# Reading a minibinder's interface with a DUF1428 protein, swap by swap

A methionine, with its flexible, sulfur-bearing side chain, sits amid the helices and loops of this site. The target is a DUF1428 domain-containing protein from Alphaproteobacteria, and its partner is an 82-residue helical minibinder. Every structure and binding outcome here is computed rather than measured.

Target sequence: MPFHDITIVPVRTERKAAYLAFSARIAEIYREHGALRVLDCWQSEEASDDADFHAADAMDDYAPASLPNMKRLAGADAAETVVVSVIEWPSREIRDRAVKTVATDPRIVATMSEEPVFDGGRVIAGGFEVALDLPGPGAESPDTGD

Starting binder: SVQRFINASPKKKFRFFVRMLQELKDNGDDLDRIAEFAYTVYEFLMKHIAGVLPEDVQKFKDILAELGKESPRIAATLALLN

Co-folded model of the target and the binder:
């Protein structure tokens, strides 16, 4: 069963390029060890408002500021943007072997002396089995290069 | 997760790497792969030696000494530590 590692972390908005450059280096190593796809999702400023996801009329059914959102979840302040990252694996077994191997990759060890581009202590992480996977009607290519 | 370690102290990072080295040894991993990893951990140690615990350094040396019996590359890394 396909398996996803999902993380949520606040990153200083001004450090977007540095974060993505770091993440691209790490993602390449995961892909070498069997990850099908790596996504870094940088929260859009336009989509950070509660009303963007909910229909405007539906918000009248809730007290102001009563709903959870990504910034509240991540503890992000006005100078920070929420990043949601996904590593797609063919299975939990392949993921578990790969994570051990990646942890001992010399390129990963070398990054541990670099100046951090985010606060690892603020990462929210979880593992997820893919229970539903319905490609959209425009997904006509079976090989997406995952 | 490696991501959670990016802000960890050198003490915690080095202890983790020594534990990973022990696991590679116990699983009988490829000695050339272990040698590459061990040398990188040595480079990390030299950058952060004041921030790591002497008992973790000794454990690192003990693992290298045992593996060095079968690997000249690993024995050479141990020799750099005296």

Each design is built on, and compared with, the baseline: the best binder so far.

## 1. T40V

Q: What does T40V do in the binder's third helix?

A: Predicted binding is about the same, so threonine stays. Both similarly shaped side chains rest against target Pro106 and Val109, suggesting that threonine's hydroxyl matters little.

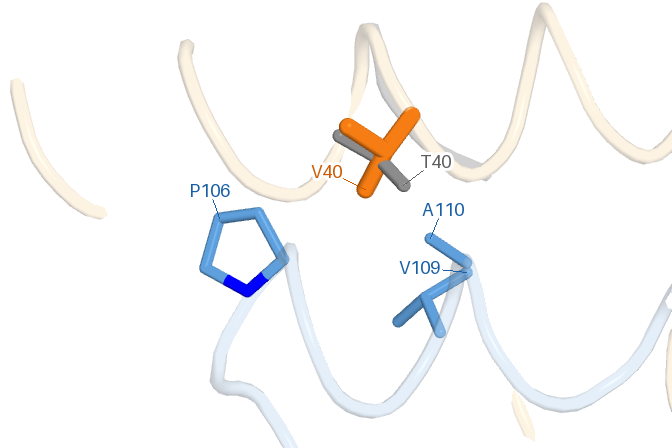
T40V, with the old side chain gray, the new one orange, and target Pro106, Val109 and Ala110 blue. Dashes in these pictures mark polar contacts in a single prediction; some don't hold up in repeat predictions, and the text doesn't count them.

## 2. K13R+F17Y

Q: How does K13R+F17Y fare in the second helix?

A: It is predicted to bind more weakly and is dropped. In the baseline, binder Lys13 hydrogen-bonds to the target's Met112 backbone, while binder Phe17 lies against Val109 and Met112. The variant cannot be placed reliably, so neither larger side chain can be singled out.

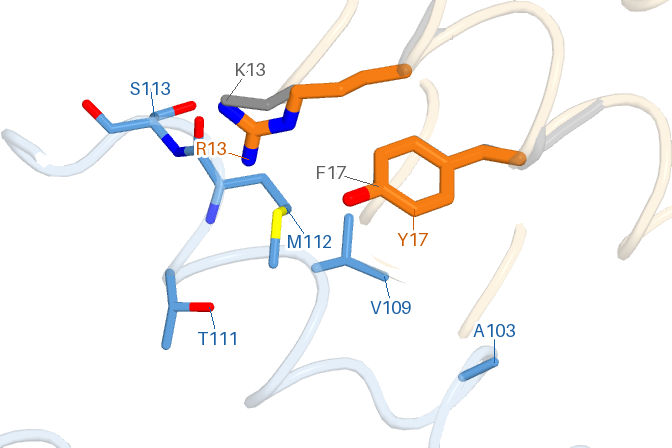
K13R+F17Y laid onto the earlier design's pose, near target Val109 and Met112.

## 3. F16Y

Q: What about adding a hydroxyl with F16Y?

A: Modelled binding hardly moves, and the baseline stands. Phenylalanine in this second-helix position contacts target Ala103, which tyrosine only grazes, so that contact seems minor.

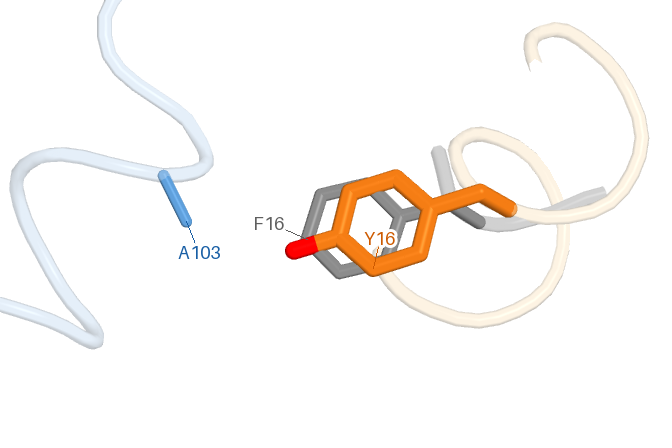
F16Y beside target Ala103.

## 4. K13L

Q: What happens with K13L alone?

A: Weaker binding is predicted, so lysine stays. Leucine's side chain cannot make lysine's hydrogen bond to the target's Met112 backbone. That may be the cause, but there is no dependable pose to check.

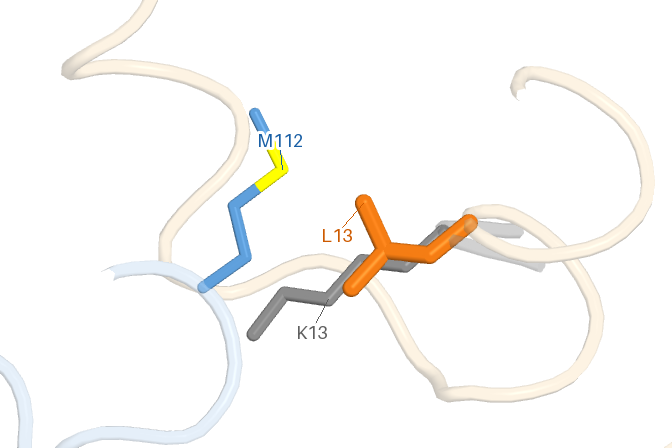
K13L beside target Met112.

## 5. R4K+R33H

Q: How does replacing two arginines, R4K+R33H, turn out?

A: The design is predicted to bind about as tightly and is not kept. Binder Lys4, in the first helix, retains a hydrogen bond to the target's Val123 backbone. Binder His33, in the third, retains one to target Thr104. Both apparently cover for arginine.

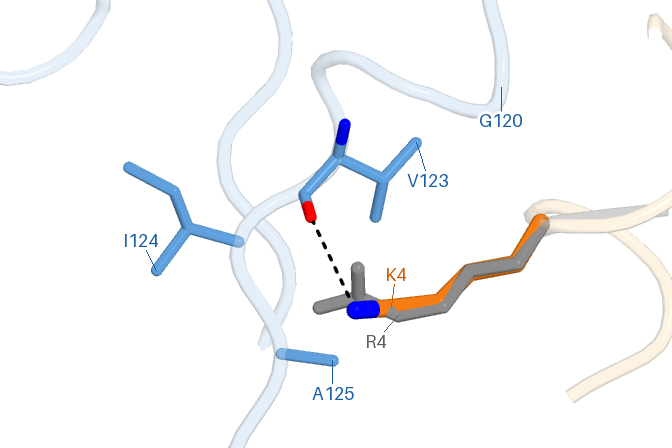
R4K near target Gly120 and Val123.

## 6. Q3E+F17L

Q: And Q3E+F17L?

A: Predicted affinity is similar, leaving the baseline in place. Binder position 3 trades contact with target Phe118 for a hydrogen bond to Tyr30. Binder Leu17 still covers target Val109 and Met112, hinting that a ring is optional, while binder Phe16 shifts from Ala103 to Met112.

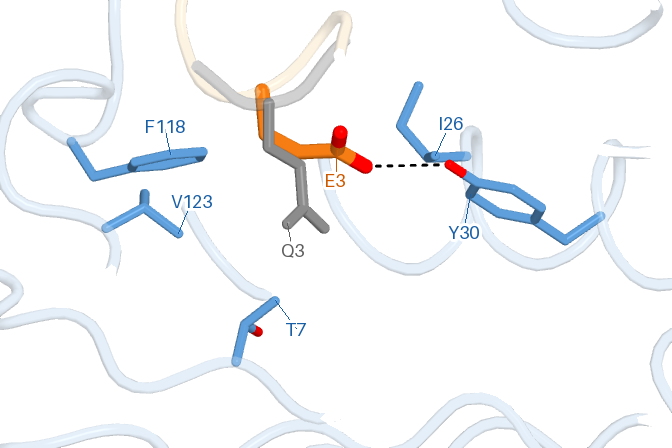
Q3E near target Tyr30 and Phe118.

## 7. N7Q+H48Q

Q: What comes of two glutamines, N7Q+H48Q?

A: This pair is predicted to bind more weakly and is discarded. Asn7, in a binder loop, hydrogen-bonds to the target backbone at Phe118 and Gly120, and binder His48 bonds to target Ser113. Glutamine may have unsuitable geometry at either spot, though the variant's placement is too uncertain to tell.

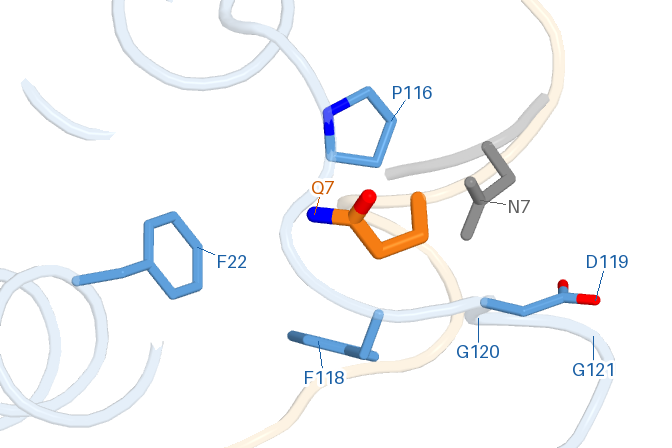
N7Q near target Pro116, Phe118, Asp119 and Gly120.

## 8. V2W

Q: What does V2W do at the start of the first helix?

A: The design is predicted to bind more tightly and becomes the baseline. Valine touches only target Ile108. Tryptophan also reaches Phe22, Ile26, Ala103 and Met112, and hydrogen-bonds to Tyr30. Its broad ring probably fills a hydrophobic hollow while offering an NH to a polar partner.

Nearby, binder Gln3, Arg4 and Asn7 gain hydrogen bonds to target Tyr30, the Gly120 backbone and Asp119, respectively, while binder Phe16 leaves Ala103.

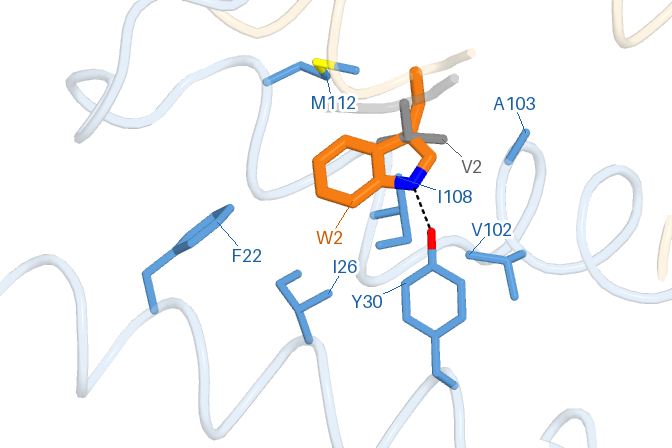
V2W among target Phe22, Ile26, Tyr30, Ala103, Ile108 and Met112.

## 9. I6P

Q: How does the same helix respond to I6P?

A: Far weaker binding is predicted, and isoleucine stays. It nestles against target Phe22 and Phe118, whereas proline meets only Pro116. Binder Gln3 also loses its contacts, and Asn7 its bond to target Asp119. Lacking a backbone NH, proline may distort the helix as well as remove hydrophobic packing.

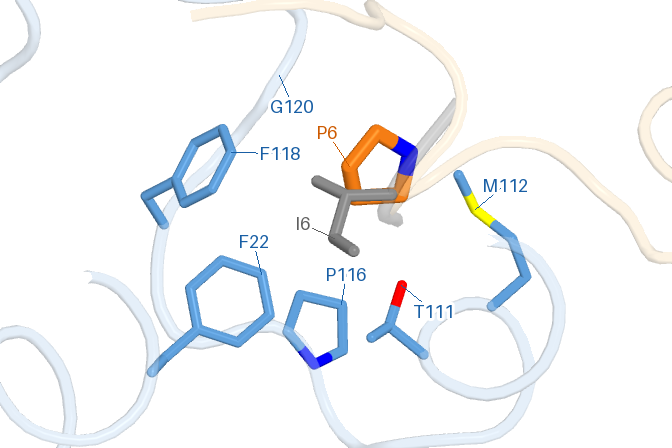
I6P near target Phe22, Pro116 and Phe118.

## 10. Q3P

Q: What about proline one turn earlier, Q3P?

A: Computed binding is essentially unchanged, so the baseline holds. Binder Pro3 keeps the contact with target Phe118 but gives up the Tyr30 hydrogen bond. A helix's first turn needs no backbone NH for helical bonding, which may explain the tolerance.

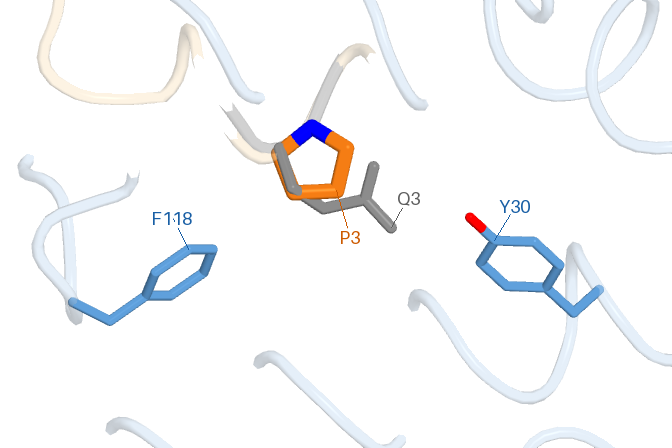
Q3P beside target Tyr30 and Phe118.

## 11. N27E+E36D

Q: What is the effect of N27E+E36D?

A: Tighter binding is predicted, and both swaps join the baseline. In the binder's second helix, Asn27 has no consistent partner, but Glu27 forms a salt bridge with target Lys100. In the third, the shorter Asp36 largely withdraws from target Pro106. The charge pair is a plausible cause, though neither swap is tested alone.

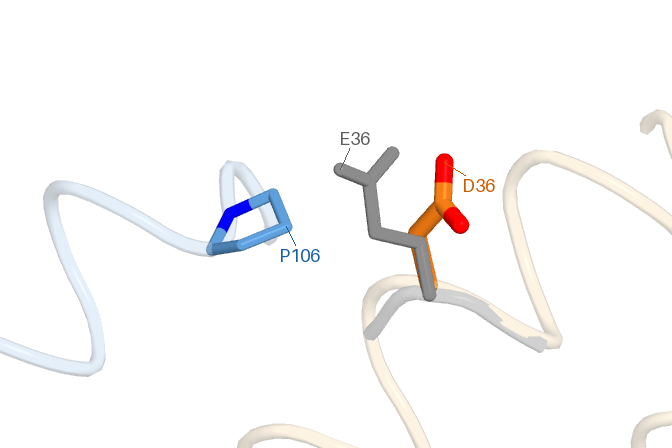
E36D beside target Pro106.

## 12. N7H

Q: How does N7H play out in the binder's loop?

A: It is predicted to bind far more weakly, so asparagine remains. Histidine still touches target Pro116 and Asp119 but loses the hydrogen bonds to Asp119 and the Gly120 backbone. Its ring seemingly cannot mimic the compact amide.

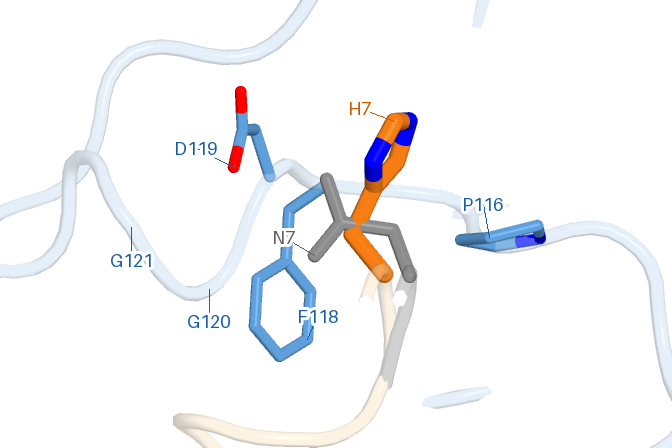
N7H near target Pro116, Asp119 and Gly120.

## 13. M20T

Q: What follows from M20T in the second helix?

A: The variant is expected to bind more weakly and is set aside. Methionine reaches across to target Thr104, which the shorter threonine scarcely brushes. Lost packing is the likely cost.

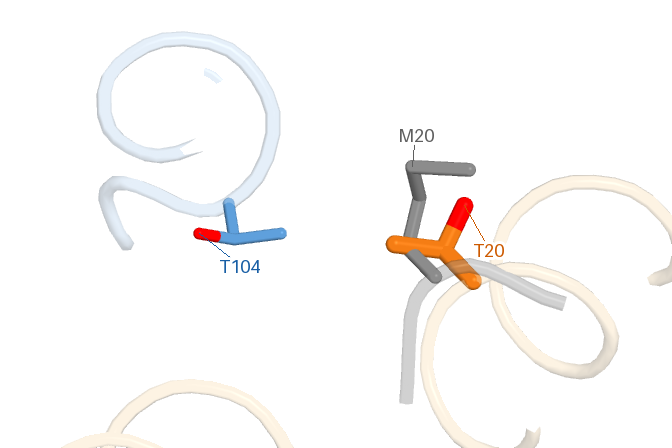
M20T beside target Thr104.

## 14. D36A

Q: What happens when D36A removes a charge?

A: Predicted binding stays level, and Asp36 is retained. Neither side chain makes much contact with target Pro106, so this binder position appears to contribute little directly.

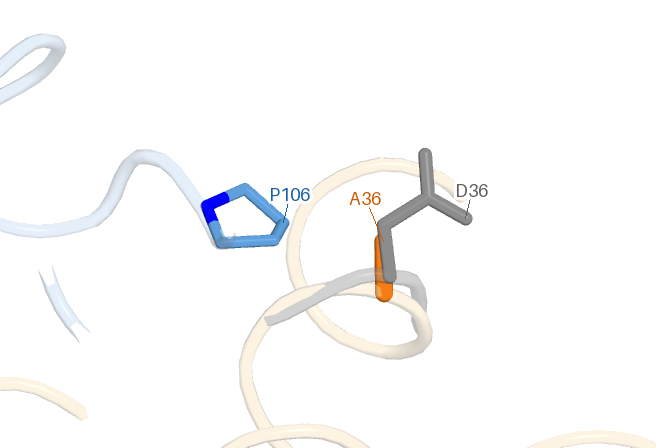
D36A beside target Pro106.

## 15. R4A

Q: And when R4A removes one?

A: This design is predicted to bind more weakly, so arginine stays. Binder Arg4 hydrogen-bonds to the target backbone at Gly120 and Val123, while alanine merely skims Gly120. Given the tolerance of lysine in design 5, a long hydrogen-bond donor seems to be what counts.

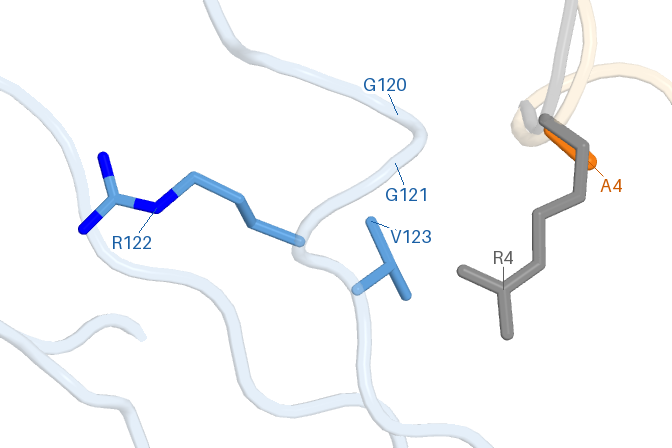
R4A near target Gly120, Gly121, Arg122 and Val123.

## 16. T40A

Q: What does T40A do in the third helix?

A: It is predicted to bind more tightly and becomes the baseline. Alanine touches target Pro106 and Val109 just as threonine does, so those contacts do not explain the gain. Since valine makes no difference, alanine's smaller size or greater helix preference may be responsible. Farther away, binder Ile6 trades target Thr111 for Phe22 and Pro116, but it does so in design 14 too, without benefit.

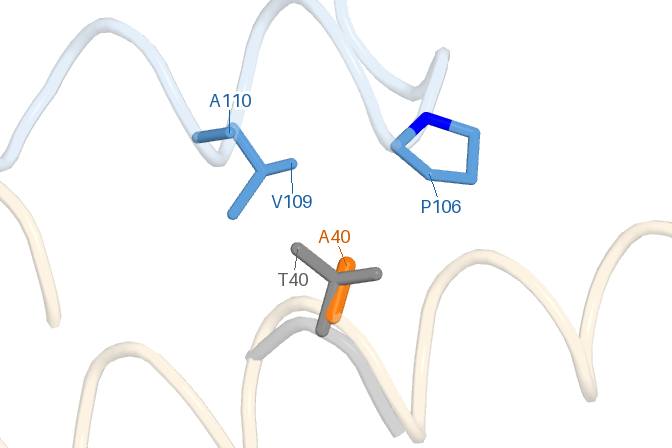
T40A near target Pro106, Val109 and Ala110.

## 17. V41I

Q: How about V41I, next door?

A: Modelled affinity is much the same, and valine stays. Even with an extra carbon, the side chain hardly reaches target Val109.

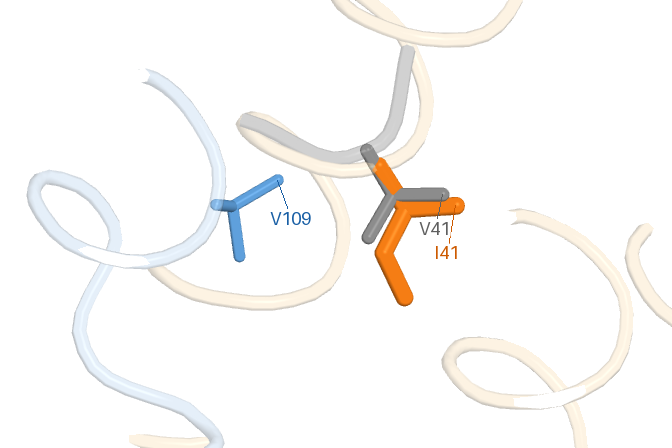
V41I beside target Val109.

## What this target wants

The best overall is design 16, carrying V2W+N27E+E36D+T40A. It has a confidently modelled interface and is predicted to bind far more tightly than the start.

Final binder: SWQRFINASPKKKFRFFVRMLQELKDEGDDLDRIADFAYAVYEFLMKHIAGVLPEDVQKFKDILAELGKESPRIAATLALLN

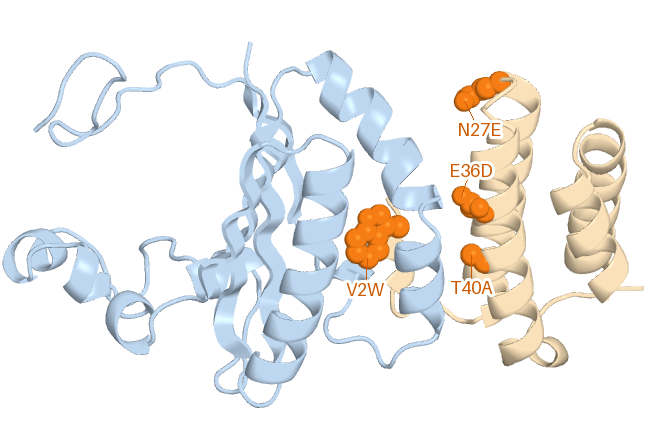
The final complex, with the target pale blue, the binder pale orange and side chains that differ from the start as orange spheres.

At the binder's N-terminal end, the predictions favor tryptophan at position 2, reaching target Phe22, Ile26, Tyr30 and Ile108. They also favor a long hydrogen-bond donor at 4, hydrophobic isoleucine at 6, and asparagine at 7 to bond with target Asp119 and Gly120.

Along the other helices, they favor lysine at 13 and a nonpolar residue at 17 around target Met112, methionine's reach at 20, and small alanine at 40. Glutamate at 27, facing target Lys100, is favored in combination with aspartate at 36.

The predictions argue against proline at 6, histidine at 7, leucine at 13, and short side chains at 4 or 20. K13R+F17Y and N7Q+H48Q are also disfavored as pairs. Binder positions 3, 16, 33, 36 and 41 look more forgiving, at least for the swaps tried.